The target is an HNH endonuclease domain-containing protein from Coprobacillaceae.

Target sequence: MQEGKIIDFYTGDILEQNDISLDHVIPWSFMYSDDIWNLVITSKSVNSKKSNSIPSEETIKKLEIRNKELLDILKEGNKYYQELKLAIKNDYVQKFYISYKL

Starting nanobody sequence, numbered sequentially along the chain: QWQLVESGGGLVQAGGSLRLSCTASGFPISYVNVAWYRQTAGNEREWVAFINYSGSTMYAKSVKGRFTISRDNAKNTVYLQMNSLKPEDTAVYYCATILPDTVFIDEPAYWGQGTPVTVSS

All structures and effects described here are predictions from a structural model, plausible but not verified by experiment.

Trial 1 makes the mutation P100->V in CDR3 and is predicted to weaken binding. The proline rests against target F9 and R66. The valine variant cannot be placed reliably on the target, so the contacts offer no explanation. The starting design remains the parent sequence, the best variant so far and the one on which the next trial is built.

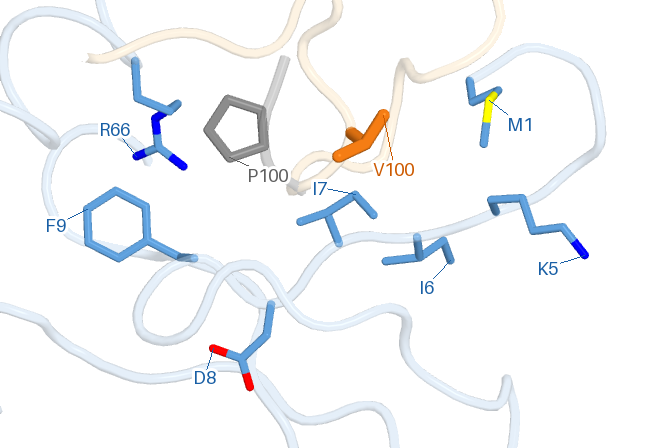
P100->V near target I7, F9 and R66, with the old side chain in gray, the new one in orange and target residues in blue. The close-ups each come from a single predicted structure, whose polar contacts are dashed; only those that persist from model to model count as bonds in the text.

Trial 2, D101->G/I105->G in CDR3, is favored by the calculation. D101 lies against target I41 and shares a backbone hydrogen bond with target I7. G101 keeps that bond and adds one to the backbone of I41, perhaps because removing the side chain lets the main chains approach more closely. Position 105 has no stable target contact before or after, and binder S54 loses its bond to the backbone of target T11. The contacts point to position 101, but the trial does not separate the mutations. Both enter the parent sequence.

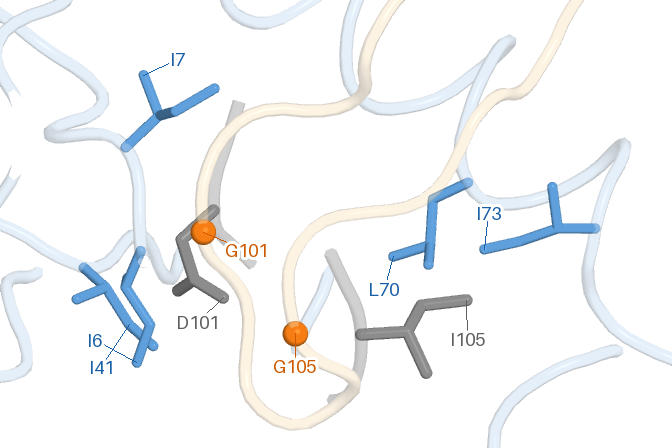
D101->G/I105->G with target I6, I7, I41, L70 and I73.

Trial 3 is G101->Y, and the predicted effect is negative. The tyrosine touches target I6 and I41 and keeps the backbone bond to target I7. However, the backbone bond to I41 disappears, as does the contact between binder P100 and target R66. The new side-chain packing seems a poor exchange for main-chain pairing.

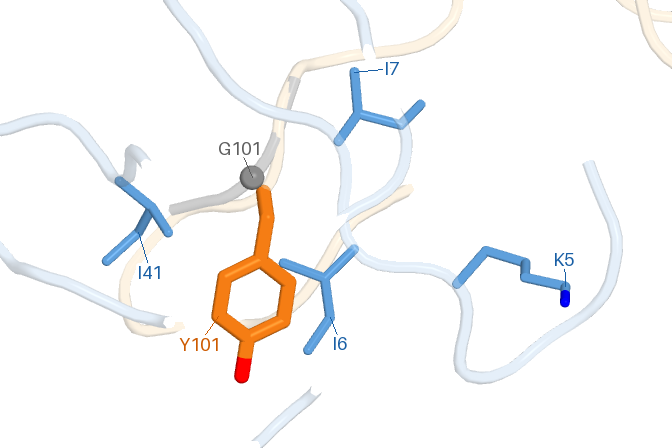
G101->Y beside target K5, I6, I7 and I41.

Trial 4, Y31->P in CDR1, is inferior by the score. The tyrosine stretches along a target helix, over E58, K61, K62 and I65, of which proline reaches only K62 and I65. Binder P28 gains contact with target K61 and I65, and binder V32 with I65, but this apparently does not replace the broad aromatic surface.

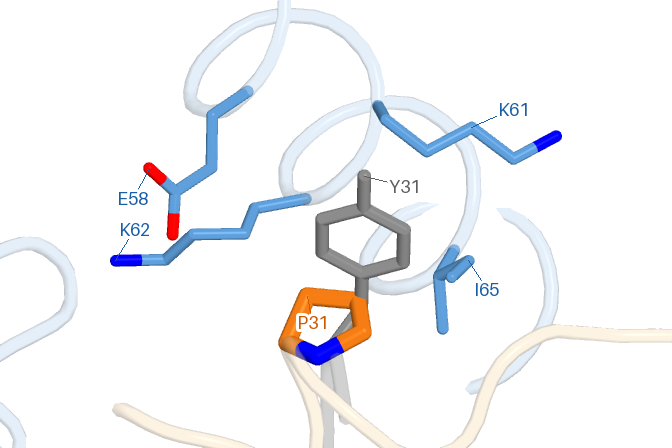
Y31->P with target E58, K61, K62 and I65.

Trial 5 changes the next CDR1 residue, V32->K, and is predicted to be very harmful. The valine only grazes target I65 and E69, and the lysine variant has no dependable modelled complex. Such light contacts do not account for so large an effect. The valine may instead help to shape its own loop.

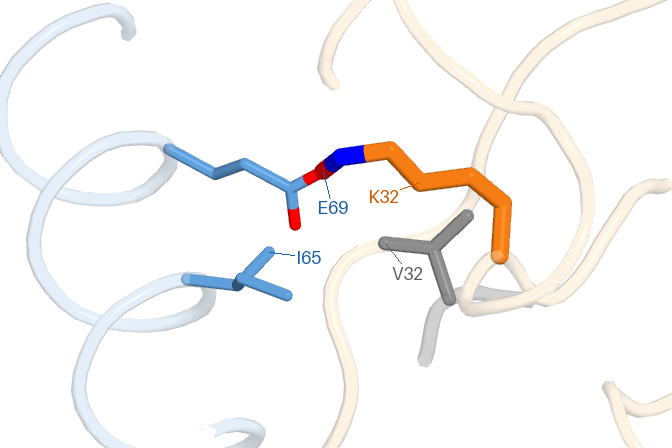
V32->K near target I65 and E69.

Trial 6, I98->L in CDR3, is predicted to strengthen binding. Both side chains sit against target I7, and the differences appear elsewhere. Binder N33 gains a hydrogen bond to the backbone of target G12 as binder N52 loses one, and binder Y110 gains a bond to target D72. Moving the branch point of this hydrophobic side chain may let the surrounding loops settle differently. L98 joins the parent sequence.

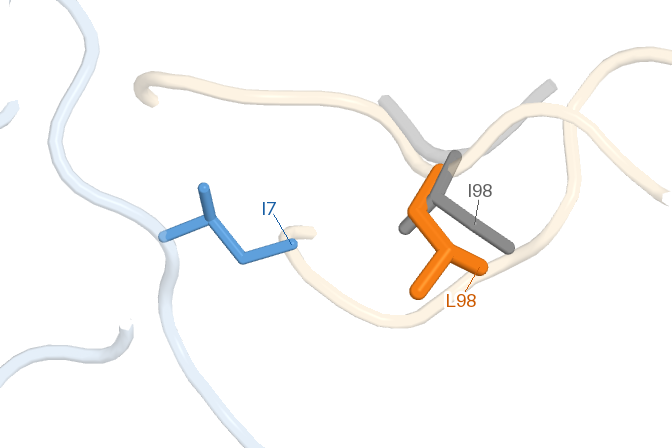
I98->L next to target I7.

Trial 7 combines N52->R/L99->K and is strongly disfavored by the calculation. In the parent sequence, N52 of CDR2 touches target G12 and hydrogen-bonds to target D13, while L99 of CDR3 nestles among R66, E69, L70 and I73 on the target helix. The model finds no convincing arrangement for the variant. Burying a charge beside target L70 and I73 could be costly, as could fitting an arginine against the target loop, and either may be responsible.

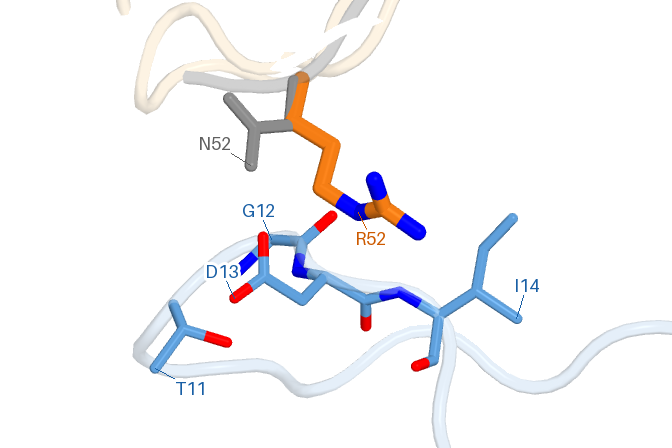
N52->R, with the variant laid onto the earlier design's pose, near target T11, G12, D13 and I14.

Trial 8, G101->L, is predicted to weaken binding greatly. In the current parent sequence, the glycine backbone hydrogen-bonds to target R66 as well as to the backbones of target I7 and I41. The placement of the leucine variant is uncertain. A side chain probably interferes with this close pairing, although size cannot be the whole story, since the larger tyrosine costs less in trial 3, on an earlier parent sequence.

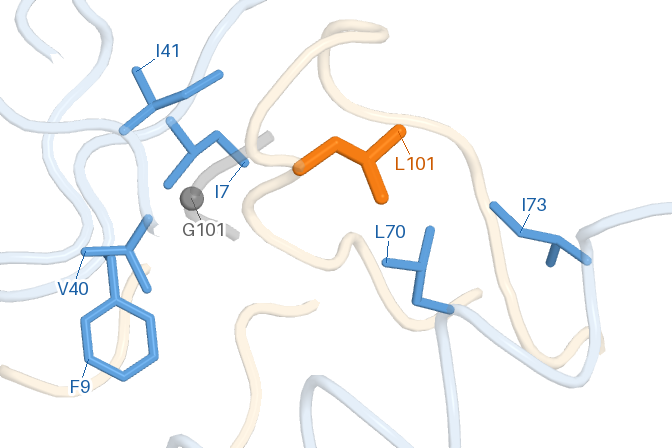
G101->L among target I7, F9, V40, I41, L70 and I73.

Trial 9 is Y53->R/G101->A, and the predicted effect is strongly negative. Y53 in CDR2 hydrogen-bonds to the backbone of target F9 and leans on target T11, G12 and K62, bridging a loop and the helix. No reliable complex emerges for the variant. The cost could come from losing that ring, from adding a methyl group where binder G101 pairs with the target backbone, or from both.

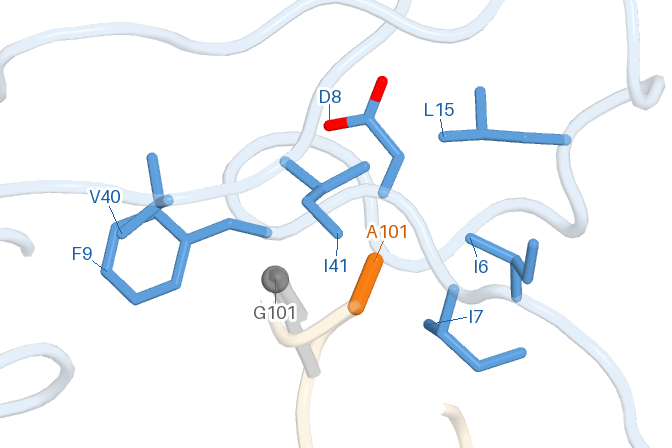
G101->A with target I6, I7, F9, V40 and I41.

Trial 10, A109->K in CDR3, is far inferior by the score. The alanine fits against target E69 and I73, and the model cannot settle on a position for the lysine variant. Target E69 and D72 might seem to invite a positive charge, but there may be too little room for a long side chain.

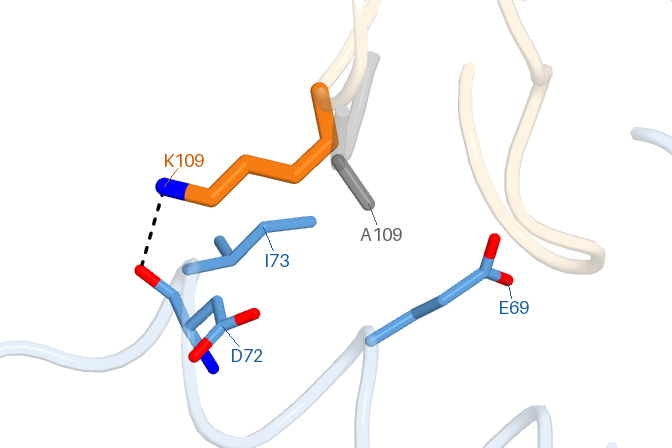
A109->K beside target E69, D72 and I73.

Trial 11 pairs Y31->R/D106->E and is predicted to be very harmful. Y31 covers the target helix from E58 to I65, and D106 in CDR3 touches target K5. The new residues have no trustworthy contacts to compare. Losing the tyrosine is a plausible cost in light of trial 4, but the longer acid at position 106 may also contribute.

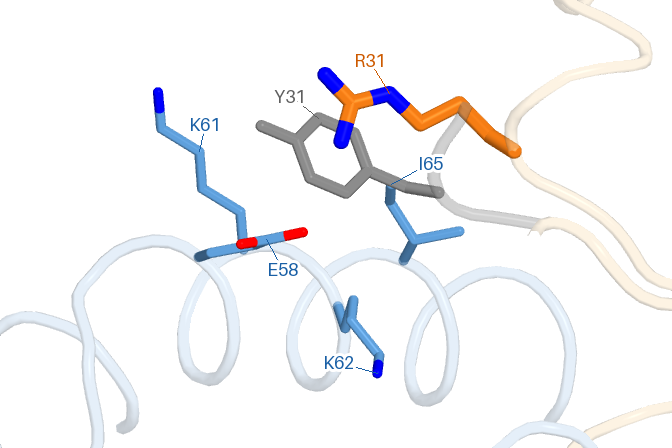
Y31->R with target E58, K61, K62 and I65.

Trial 12, N52->T in CDR2, is heavily disfavored by the calculation. Threonine gives up the asparagine's hydrogen bond to target D13, bonding instead to the backbone of target G12 and touching target I7. Binder S54 also gains a bond to G12, while binder N33 loses its own and meets I7. In CDR3, P100 loses contact with target I7, and G101 loses its bond to target R66. A side chain branched close to the backbone may shift the fit against this target loop, with consequences well beyond position 52.

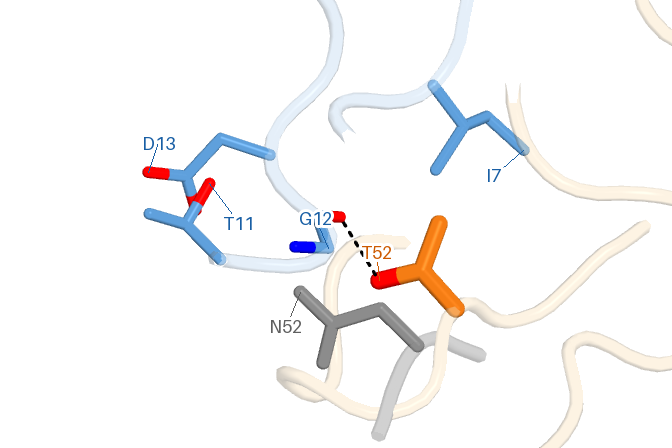
N52->T near target I7, T11, G12 and D13.

Trial 13 makes A109->L and is predicted to weaken binding sharply. The alanine's contacts with target E69 and I73 give way to a complex too uncertain to interpret. Leucine is uncharged yet fares poorly like lysine, which suggests that bulk is the shared problem.

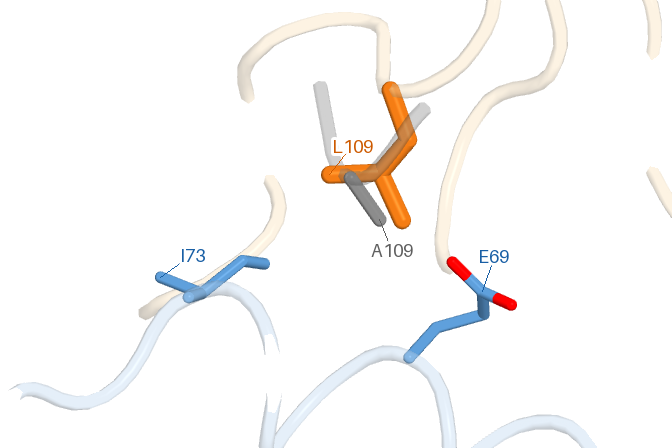
A109->L next to target E69 and I73.

Trial 14, T97->R/E107->L in CDR3, has a large negative predicted effect. T97 hydrogen-bonds to target E69, and binder E107 lies against target I73. In principle arginine could pair with the glutamate and leucine could suit the isoleucine, but the variant takes up no well-defined position. Arginine may be too long for the threonine's site, though neither mutation is tested alone.

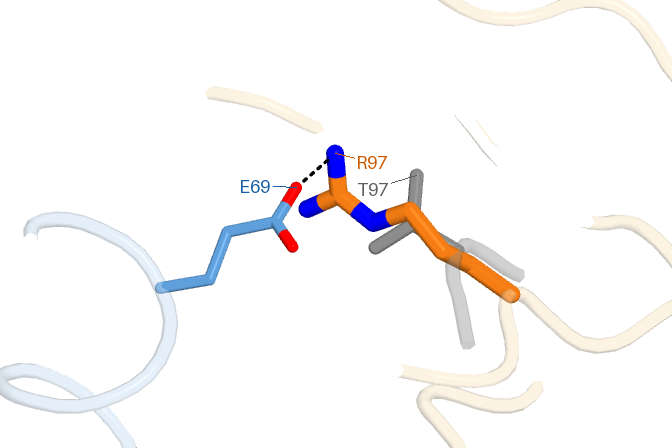
T97->R with target E69.

Trial 15, L99->Y/P100->Q, is far inferior by the score. In the parent sequence, L99 sits against target R66, E69, L70 and I73, and P100 touches target I7 and R66. The variant yields no credible binding geometry. A bulkier ring and a polar amide may both be ill suited to this partly hydrophobic surface, and their effects cannot be separated.

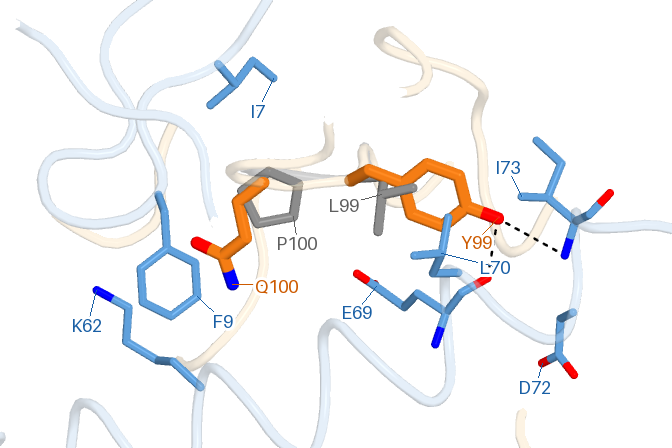
L99->Y/P100->Q among target I7, F9, E69, L70 and I73.

Trial 16 is A109->W, which is predicted to be very harmful. A large indole replaces the methyl group facing target E69 and I73, and the variant cannot be positioned with confidence. Charged, aliphatic and aromatic replacements all give the same result, consistent with a tight space against the target helix.

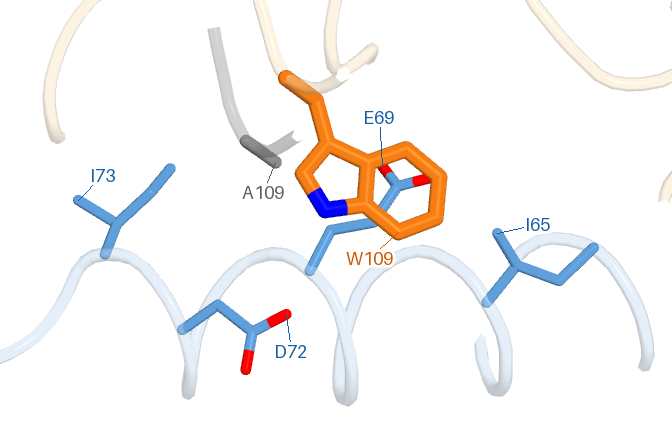
A109->W near target I65, E69, D72 and I73.

Trial 17 makes P100->V in the current parent sequence, and the predicted effect is positive. Where proline touches target I7 and R66, valine touches target I7 and F9, both hydrophobic partners. Binder F104 gains contact with target Y80, while binder Y110 loses its bond to target D72. The same mutation is disfavored in trial 1, before G101, G105 and L98 are present, so its value depends on the rest of CDR3. The altered loop may let valine reach a position it otherwise cannot. V100 is carried forward.

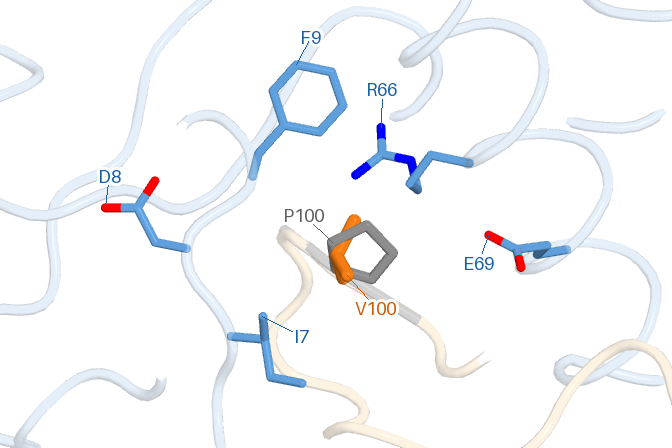
P100->V with target I7, D8, F9, R66 and E69.

Trial 18, N52->S/S56->K in CDR2, is predicted to strengthen binding. Unlike the threonine of trial 12, S52 preserves both the packing against target G12 and the hydrogen bond to target D13. Binder S56 has no lasting target contact, whereas K56 reaches D13 and forms a salt bridge. Binder S54 also gains a hydrogen bond to that aspartate. This polar cluster probably explains the gain, though neither mutation can be credited alone, and both are kept.

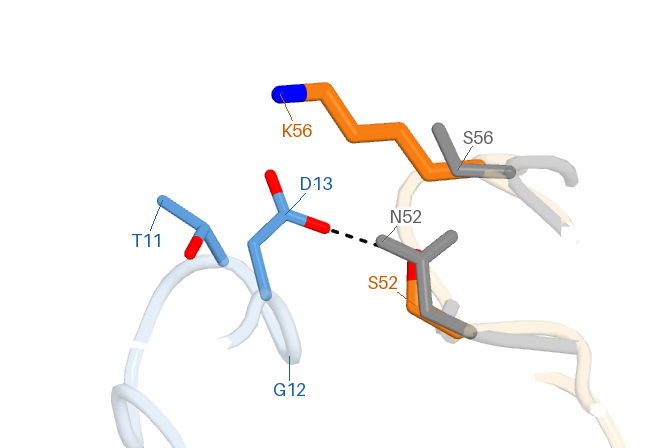
N52->S/S56->K beside target T11, G12 and D13.

The best design of the series comes from trial 18. It carries N52->S/S56->K/I98->L/P100->V/D101->G/I105->G, has a confidently modelled interface and is predicted to bind far more strongly than the starting design.

Final sequence: QWQLVESGGGLVQAGGSLRLSCTASGFPISYVNVAWYRQTAGNEREWVAFISYSGKTMYAKSVKGRFTISRDNAKNTVYLQMNSLKPEDTAVYYCATLLVGTVFGDEPAYWGQGTPVTVSS

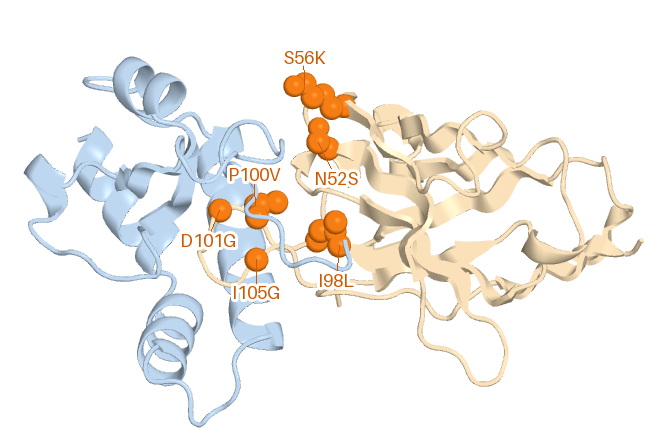
The whole final complex, with the target in pale blue, the binder in pale orange and the side chains that differ from the start as orange spheres.

The predictions favor a binder that holds both the target's helical surface from E58 to I73 and its loop from I7 to D13. Along the helix, they favor a broad aromatic residue at binder position 31, valine over lysine at 32 and a very small side chain at 109. Binder L99 supplies hydrophobic packing there and T97 a short hydrogen bond to target E69, although both are changed only in paired mutations.

Against target I7, F9 and I41, the predictions favor glycine at binder position 101 for backbone pairing and leucine over isoleucine at 98. Valine at 100 is preferred only in the loop that already has L98, G101 and G105. Around target G12 and D13, the favored arrangement has a small, polar residue at binder position 52 that keeps the bond to D13, the ring of Y53 alongside it, and a positive charge at 56.

The changes to avoid, by these predictions, are bulk at binder positions 101 and 109, threonine at 52, and long charged residues in place of closely fitted ones, even when an opposite charge lies nearby on the target.